The site on this BrnT family toxin from Gemmatimonadota posed a mixed chemical problem. Its strands presented valine, leucine and threonine side chains, while the adjoining loops carried aspartates, serine, glutamine and arginine. A binder had to cover the greasy surface without stripping water from polar groups that it could not satisfy.

The target sequence was: MSRVFVDDDLLTWEAYASGGKFGGAERPKIIFHCLSDAQRRARFVTHESDEADAEELVHEVPEERLKAMLADSRELD

The starting binder, a 122-residue nanobody, was: QVQLQESGGGLVQAGDSLRLSCTTSGSISFINTMGWFRQAPGEEREFGASINYDGITYYADSVKGRFTISRDNAKNTVYLQMNSLKAEDTAVYYCAALIGPSPGSSGGRTYWGQGTQVTVSS

Structure prediction before any mutation:
Amino acid sequence: MSRVFVDDDLLTWEAYASGGKFGGAERPKIIFHCLSDAQRRARFVTHESDEADAEELVHEVPEERLKAMLADSRELD
Amino acid sequence: QVQLQESGGGLVQAGDSLRLSCTTSGSISFINTMGWFRQAPGEEREFGASINYDGITYYADSVKGRFTISRDNAKNTVYLQMNSLKAEDTAVYYCAALIGPSPGSSGGRTYWGQGTQVTVSS
Repeated sequence: MSRVFVDDDLLTWEAYASGGKFGGAERPKIIFHCLSDAQRRARFVTHESDEADAEELVHEVPEERLKAMLADSRELD
Repeated sequence: QVQLQESGGGLVQAGDSLRLSCTTSGSISFINTMGWFRQAPGEEREFGASINYDGITYYADSVKGRFTISRDNAKNTVYLQMNSLKAEDTAVYYCAALIGPSPGSSGGRTYWGQGTQVTVSS
């Protein structure tokens, strides 16, 4: 499930939690896709808890927190 | 240069409606997205609504179902119809436009209006 928000540059983003590889030890990520500009690469931050906690975070936090996470994000390869 | 001019703000009572307008003028190449943000006293500016060139809209949860954004591309104008207004809607409403070289392009810039005051008395 994902959450859509608009940043202060009027770019529209989709945020969602994504776990690591099946059976892997990687921490879950919160992924950001830019819906308003297809040329922008997806971005991510790493969440320190399991995927269920990351999904809850994405859906429960104020949009200001999602914008702050986006500002600290890295490009996803 | 690009200028955005808001109009339609004012003082109303809870339950009333208002329609805001914002016209973009100047050296305009392509307006990708237009939108409305608002700032209540002592708070940070927050997103209200946006509309892309192709008509896709997004709304903050606090205004969904009460506010409707629309645009007239021929007039470079965005509108915000605000229904069922509440005291917590009291804010300065800012128009914004993401303007770039072509449709769907990256590298655009966001321009802001001066704001229009909306005051909702209970």

All structures and binding outcomes here were computed, with no affinity measurements behind them. Numbering runs sequentially along each chain and follows no antibody scheme. Every change was made in the binder, and each candidate was compared with the baseline, the best design up to that point.

## Candidate 1: Gly35Thr/Thr110Leu

Gly35 in CDR1 grazed target Leu10. Thr110 in CDR3 lay against target Asp9 and Leu10 and hydrogen-bonded to the Asp9 backbone. On this prediction, the pair of changes would make binding weaker. No reliable binding pose emerged. Losing the threonine hydroxyl or crowding position 35 could each have been responsible.

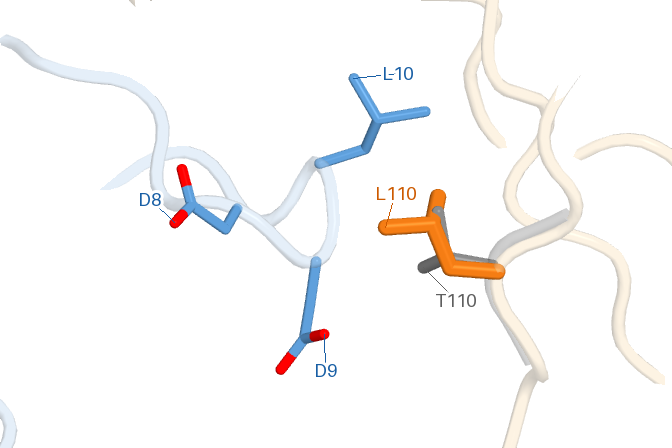
Thr110Leu is overlaid on the earlier pose, with the old side chain gray, the new one orange, and target Asp8, Asp9 and Leu10 blue. In every panel, a dashed line is a polar contact in that particular model; the text counts only contacts that most of the models share.

## Candidate 2: Ala97Ser

Ala97 in CDR3 made only glancing contact with target Leu10. Given this change, the candidate was expected to equal the baseline in binding. Serine touched the leucine just as lightly, so its hydroxyl apparently added nothing, and the starting design stayed in place.

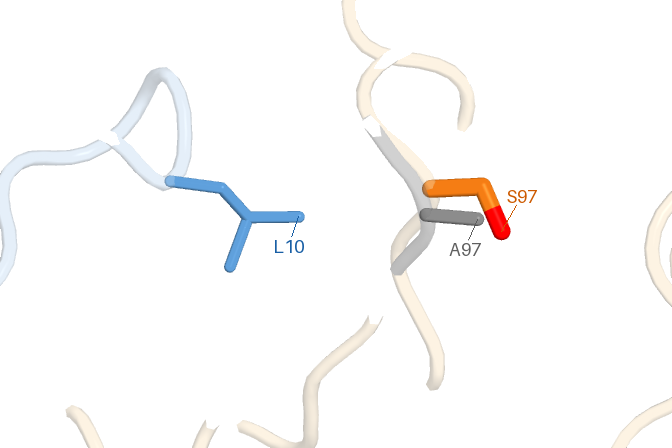
Ala97Ser is shown beside target Leu10.

## Candidate 3: Gly104Glu

Gly104 in CDR3 had no consistent contact with the target. Predicted affinity after the change stood about level with the baseline. The glutamate merely brushed target Asp37 and Ala38, probably leaving its charge in water. It was not kept.

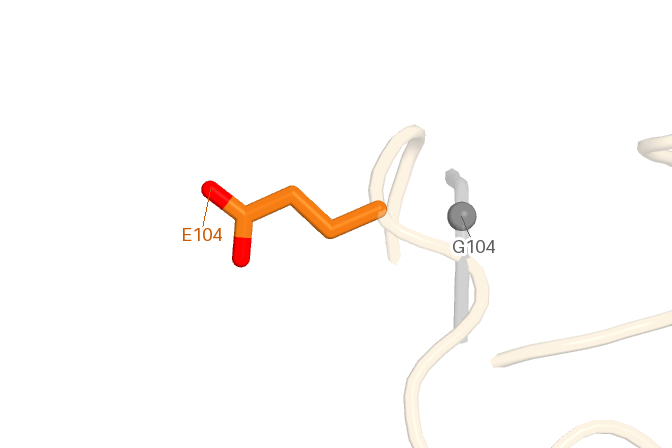
Gly104Glu is shown with no target residue near enough to draw.

## Candidate 4: Tyr53Asp/Asp54Glu/Ser105Ile

Tyr53 and Asp54 in CDR2 made no lasting target contact, and Ser105 in CDR3 skimmed target Asp37. The prediction was that these changes would strengthen binding, and the candidate became the baseline.

Ile105 rested against target Gln39, while the new CDR2 residues remained unengaged. Binder Ala96 and Leu98 lost their packing against target Leu10, with Leu98 now lying on target Leu11. The isoleucine contact or this resettling of CDR3 may have helped, but neither could be separated from indirect effects of the CDR2 changes.

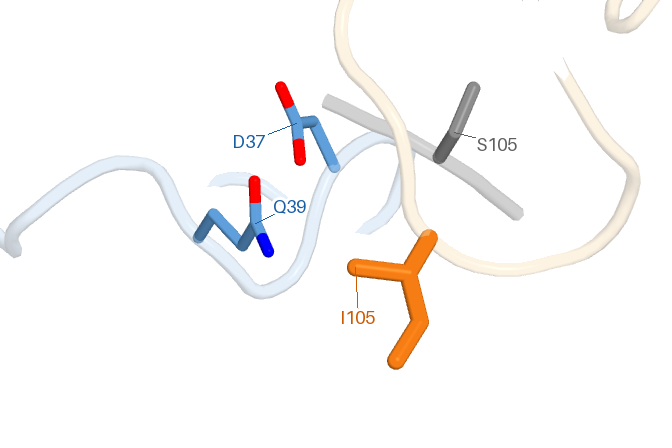
Ser105Ile is shown with target Asp37 and Gln39, the old binder overlaid on the new pose.

## Candidate 5: Gly35Lys/Tyr59Ser/Leu98Tyr

Gly35 just reached target Leu10, Tyr59 in CDR2 had no regular partner, and Leu98 sat against target Leu11. With these changes, the candidate was expected to fall far short of the baseline in binding. It could not be placed with confidence. A lysine charge beside a hydrophobic patch was a plausible cause, as was the extra bulk at position 98.

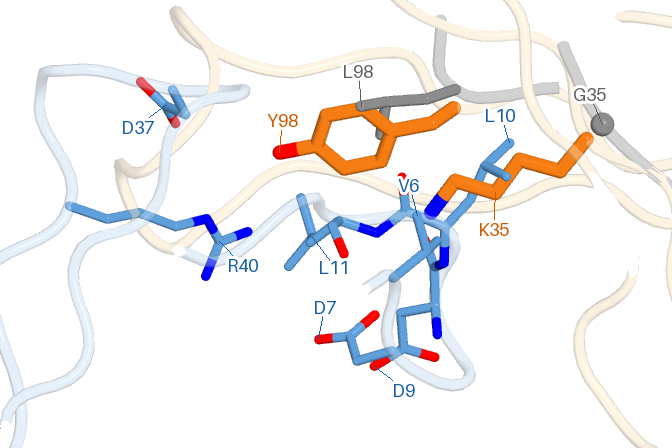
Leu98Tyr and Gly35Lys are overlaid on the earlier pose, among target residues including Val6, Leu10, Leu11 and Asp37.

## Candidate 6: Tyr58Trp/Ser106Tyr/Gly107Ala

Tyr58 in CDR2 covered target Val4, Val6 and Thr12. In CDR3, Ser106 grazed target Asp37, and the Gly107 backbone hydrogen-bonded to it. Computed affinity after the changes stood far below the baseline, with no dependable pose. All three residues had grown, which suggested crowding without showing where.

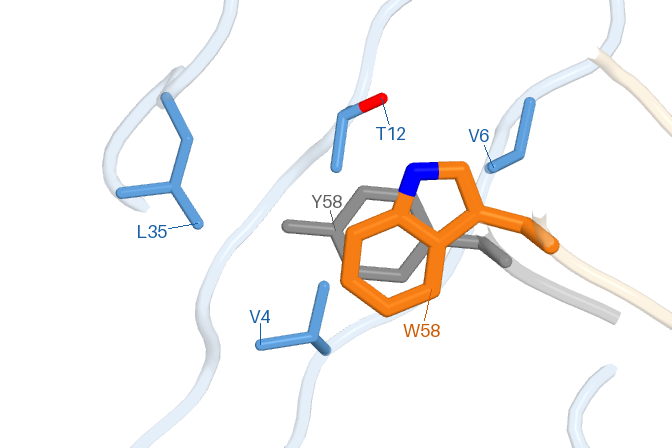
Tyr58Trp is shown with target Val4, Val6, Thr12 and Leu35.

## Candidate 7: Asn32Tyr

Asn32 in CDR1 lightly touched target Ser36. As modelled, the change would weaken binding. The tyrosine found no stable contact, so the ring perhaps could not fit where the small amide had been. The loss of so light a touch did not fully explain the result.

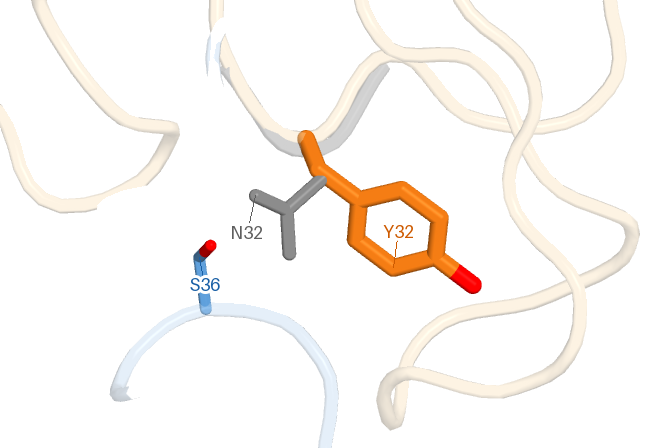
Asn32Tyr is shown near target Ser36.

## Candidate 8: Gly100Trp

Gly100 in CDR3 had no persistent contact with the target. Given tryptophan there, the candidate was expected to surpass the baseline in binding by a wide margin, and it was carried forward.

Trp100 lay against target Asp37 and hydrogen-bonded to target Gln39. An indole suits such a polar loop, offering both a broad face and an NH donor. Binder Asn32 and Leu98 also closed onto target Ser36, and the binder's Gly107 backbone gained a hydrogen bond to target Gln39. This single change thus seemed to seat the surrounding loops as well.

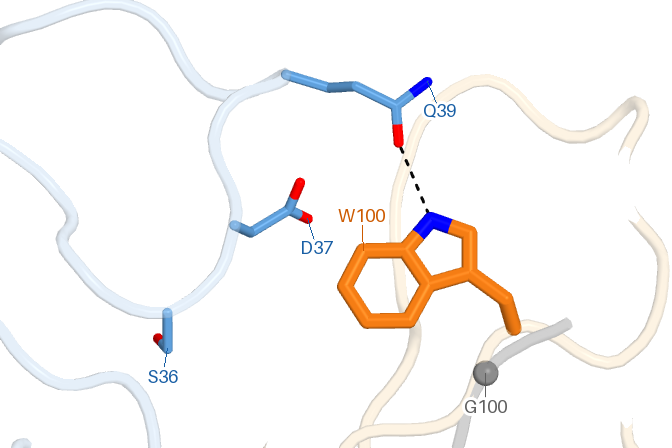
Gly100Trp is shown with target Ser36, Asp37 and Gln39.

## Candidate 9: Thr33His/Ser106Thr/Gly107Ser

Thr33 in CDR1 leaned on target Leu10, while Ser106 brushed target Gln39 and Gly107 bonded to it through the backbone. Predicted affinity after these changes lay far below the new baseline. No convincing complex formed. Histidine may have been too large beside the leucine, or the other substitutions may have distorted CDR3.

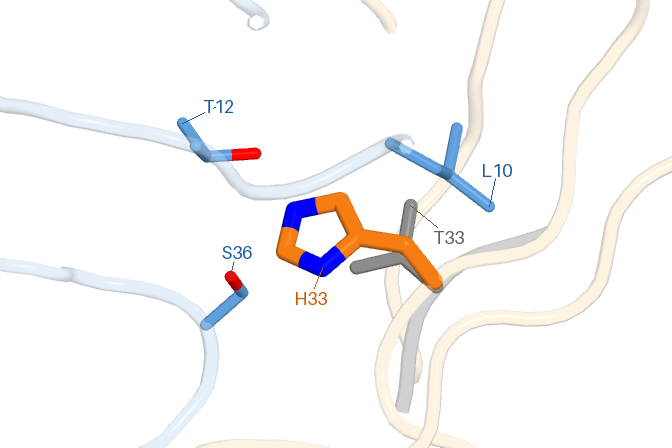
Thr33His is overlaid on the earlier pose beside target Leu10, Thr12 and Ser36.

## Candidate 10: Gly35Tyr/Tyr58Leu/Leu98Val

Gly35 skimmed target Leu10, Tyr58 spanned target Val4, Val6 and Thr12, and Leu98 bridged target Leu11 and Ser36. On this prediction, the changes would make binding much weaker. The pose was left uncertain. Shrinking two packing residues while putting a ring in place of glycine probably spoiled the fit to the strands, however hydrophobic the replacements were.

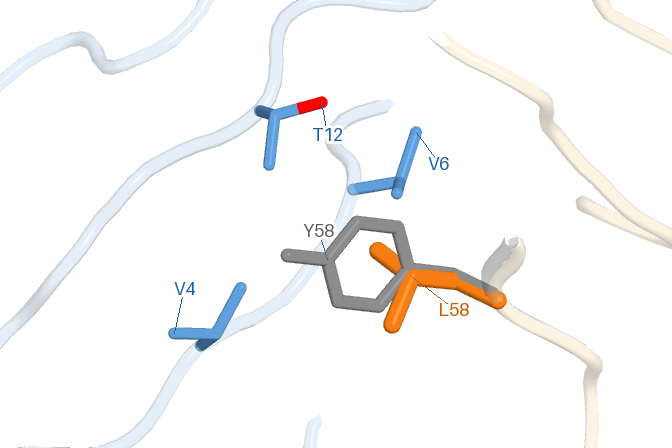
Tyr58Leu is overlaid on the earlier pose against target Val4, Val6 and Thr12.

## Candidate 11: Gly108Arg

The backbone of Gly108 in CDR3 hydrogen-bonded to target Asp37 and Arg40. With arginine there, the candidate was expected to trail far behind the baseline in binding.

Arg108 formed a salt bridge with target Asp37, but it also brought positive charge close to target Arg40. Binder Asn32 and Leu98 lost their packing on target Ser36, as did Trp100 on target Asp37. The ion pair apparently could not repay the disruption of fitting a side chain where the backbone had approached so closely.

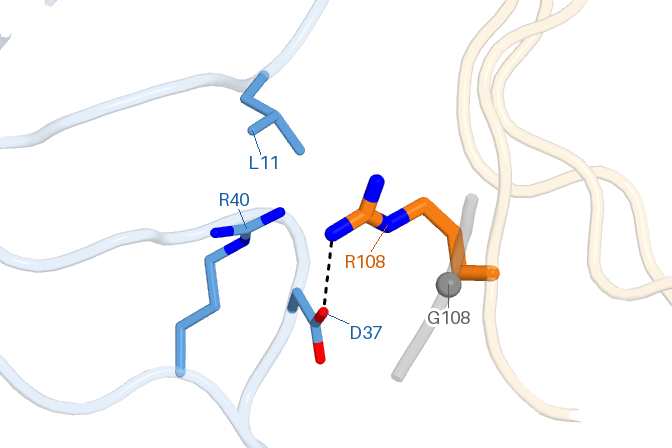
Gly108Arg is shown with target Leu11, Asp37 and Arg40.

## Candidate 12: Ile105Ser/Ser106Asp

By this stage, Ile105 and Ser106 each only grazed target Gln39. Modelled affinity after the changes stood above the baseline, and both were kept.

The restored Ser105 made a backbone hydrogen bond to target Gln39, which Asp106 touched only lightly. An isoleucine with little left to bury may have been dispensable, and the polar pair may have favored a better loop shape. Neither change was tested alone, so neither could take the credit.

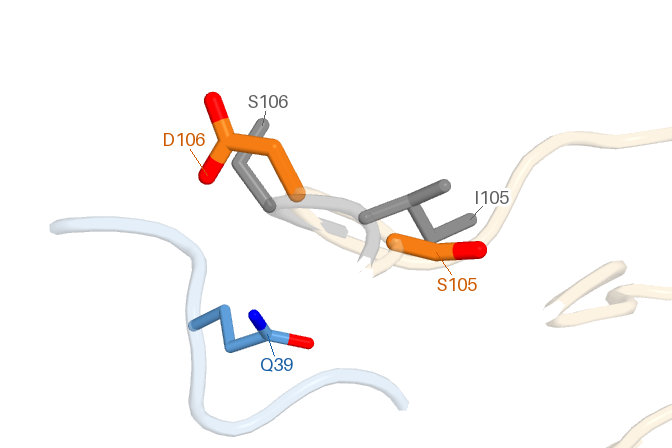
Ile105Ser and Ser106Asp are shown beside target Gln39.

## Candidate 13: Thr33Asn/Gly35Leu/Trp100Ser

Thr33 rested on target Leu10 and Gly35 just reached it, while Trp100 engaged target Asp37 and Gln39. The changes were predicted to make binding far weaker, and no trustworthy pose remained. Removing the indole presumably undid its earlier benefit, though leucine at position 35 may also have obstructed the approach.

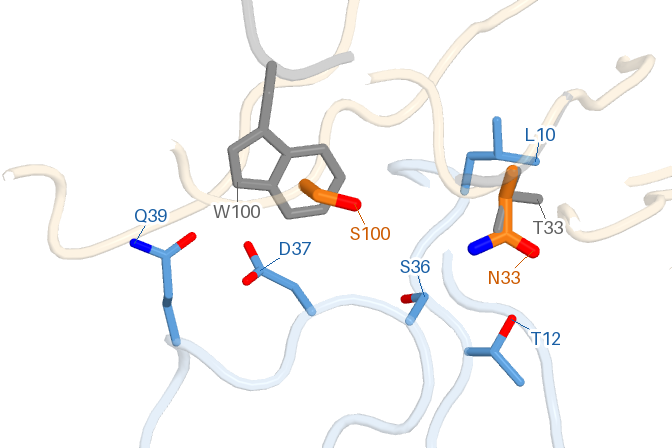
Thr33Asn and Trp100Ser are overlaid on the earlier pose with target Leu10, Thr12, Ser36, Asp37 and Gln39.

## Candidate 14: Asn32Leu/Ser105Thr/Gly107Glu

Asn32 sat against target Ser36, and the backbones of Ser105 and Gly107 bonded to target Gln39. Given these changes, the candidate was expected to bind far less well than the baseline. Its position on the target was unresolved. Glutamate could have strained the loop or been repelled by target Asp37, and leucine may have been a poor partner for the serine.

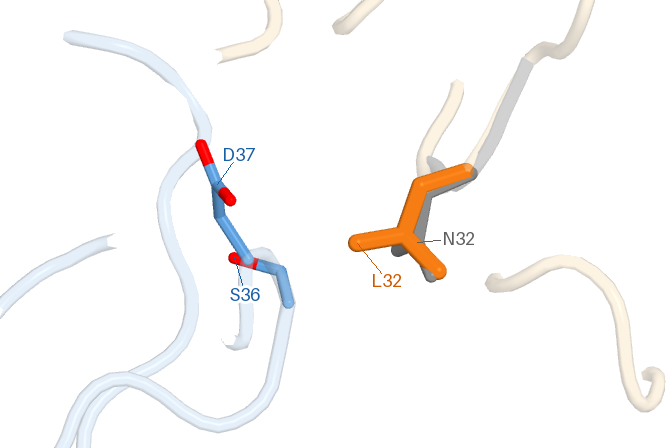
Asn32Leu is overlaid on the earlier pose near target Ser36 and Asp37.

## Candidate 15: Ser50Trp/Gly108Lys

Ser50 in CDR2 brushed target Val6 and Leu10, and Gly108 made its backbone bonds to target Asp37 and Arg40. Computed affinity after the pair fell far below the baseline, without a credible pose. Lysine probably met the same difficulty as arginine, although the tryptophan could also have collided with the strands.

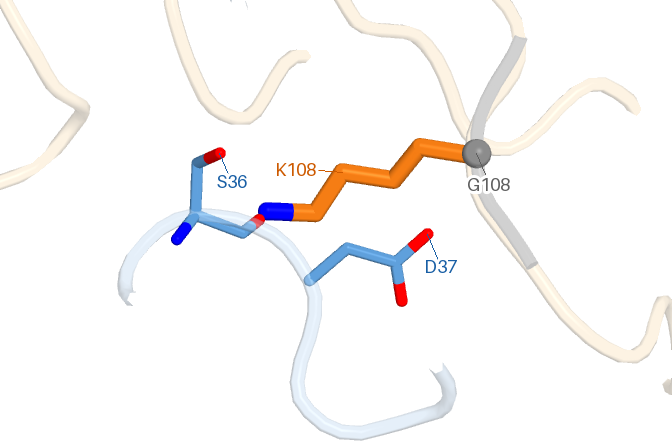
Gly108Lys is overlaid on the earlier pose beside target Ser36 and Asp37.

## Candidate 16: Thr33Asn/Trp100Phe/Gly107Ser

Thr33 lay on target Leu10 and Trp100 on target Asp37, while both Trp100 and the Gly107 backbone bonded to target Gln39. On this prediction, the changes would weaken binding.

Asn33 kept the packing and added hydrogen bonds to the target's Leu10 backbone and Thr12. Phe100 still covered target Asp37, but its ring had no donor, and Ser107 only skimmed target Asp37, Gln39 and Arg40. Binder Ser105 lost its backbone bond too. Losing the network around Gln39 seemingly outweighed the new bonds on the strand.

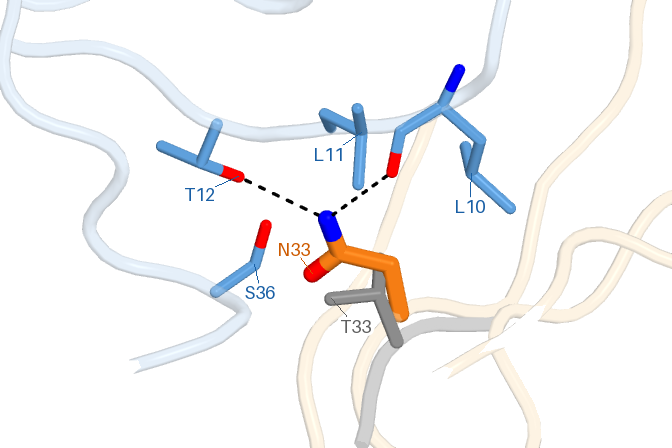
Thr33Asn is shown with target Leu10, Leu11, Thr12 and Ser36.

## Candidate 17: Ala96Tyr/Leu98Pro/Gly108Ala

Ala96 grazed target Leu10, Leu98 contacted target Leu11 and Ser36, and Gly108 bonded to target Asp37 and Arg40. With these changes, the candidate was expected to fall far short of the baseline in binding. No reliable pose was found. Each change could have deformed CDR3: tyrosine by its bulk, proline by constraining the backbone, and alanine by excluding conformations open to glycine.

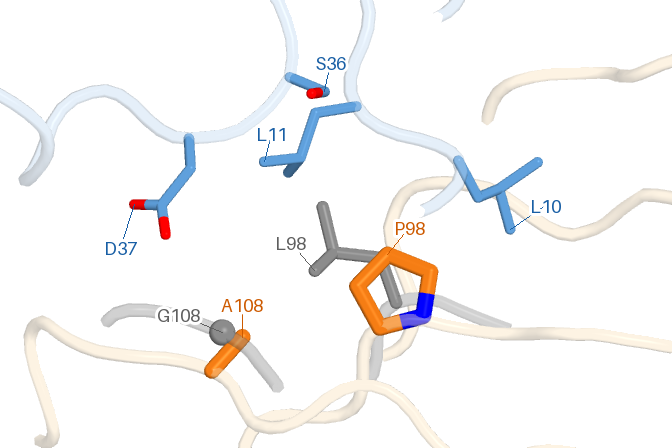
Leu98Pro and Gly108Ala are overlaid on the earlier pose with target Leu10, Leu11, Ser36 and Asp37.

## Candidate 18: Thr110Val

Thr110 rested against target Asp9 and hydrogen-bonded to its backbone. Predicted affinity after the change stood far below the baseline, and the binder could no longer be placed securely. Valine has nearly the shape of threonine, with a methyl replacing the hydroxyl, so the hydrogen bond was the likely loss. The earlier candidate carrying Thr110Leu fitted that reading.

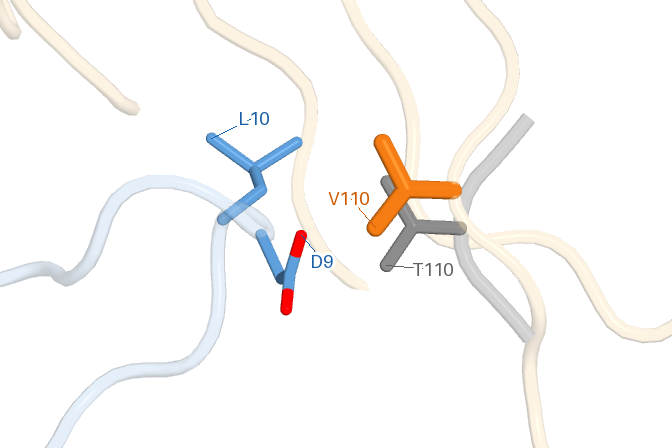
Thr110Val is shown beside target Asp9 and Leu10.

## Candidate 19: Trp100Leu

Trp100 covered target Asp37 and bonded to target Gln39. As computed, leucine would make binding much weaker. Leu100 merely brushed target Ser36, on which binder Leu98 no longer packed. Binder Asp106 settled against target Gln39, but the backbone bonds from Ser105 and Gly107 disappeared. Hydrophobicity alone, it seemed, could not replace the indole's flat face and donor.

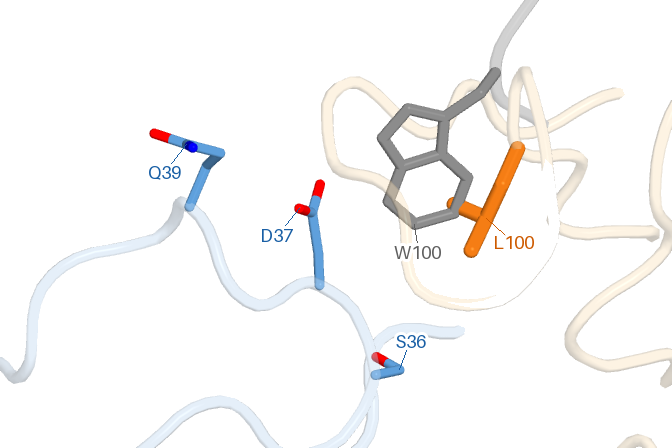
Trp100Leu is shown with target Ser36, Asp37 and Gln39.

## The resulting design

The best design overall was candidate 12: QVQLQESGGGLVQAGDSLRLSCTTSGSISFINTMGWFRQAPGEEREFGASINDEGITYYADSVKGRFTISRDNAKNTVYLQMNSLKAEDTAVYYCAALIWPSPGSDGGRTYWGQGTQVTVSS

It differed from the start by Tyr53Asp/Asp54Glu/Gly100Trp/Ser106Asp, position 105 having returned to serine. It was predicted to bind far better than the starting nanobody, with moderate confidence in the modelled interface.

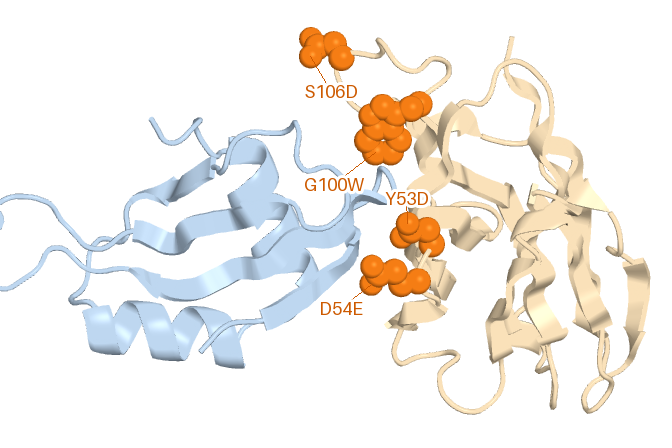
The final complex is shown with the target pale blue, the binder pale orange, and side chains that differ from the start as orange spheres.

## What this target wanted

Over the target's strands, the predictions favored keeping the existing packing. Binder Tyr58 covered target Val4, Val6 and Thr12, binder Thr33 met target Leu10, and binder Leu98 reached target Leu11 and Ser36. The binder's framework residues Phe37 and Phe47, never varied, added contacts with target Asp8, Leu10 and Val6. Every candidate that enlarged binder Gly35 lost its pose, although that change never came alone.

At the target's loops, the predictions favored well-placed hydrogen bonds. The clearest preferences were tryptophan at binder position 100, facing target Asp37 and Gln39, and threonine at 110, bonded to the target's Asp9 backbone. They also favored the binder's small polar Asn32 and a CDR3 whose backbone could reach the target at Ser105, Gly107 and Gly108. The changes to avoid were replacing the indole, removing the hydroxyl at 110, and adding side chains to those glycines, especially a positive one at 108, where target Arg40 lay beside the inviting charge of Asp37.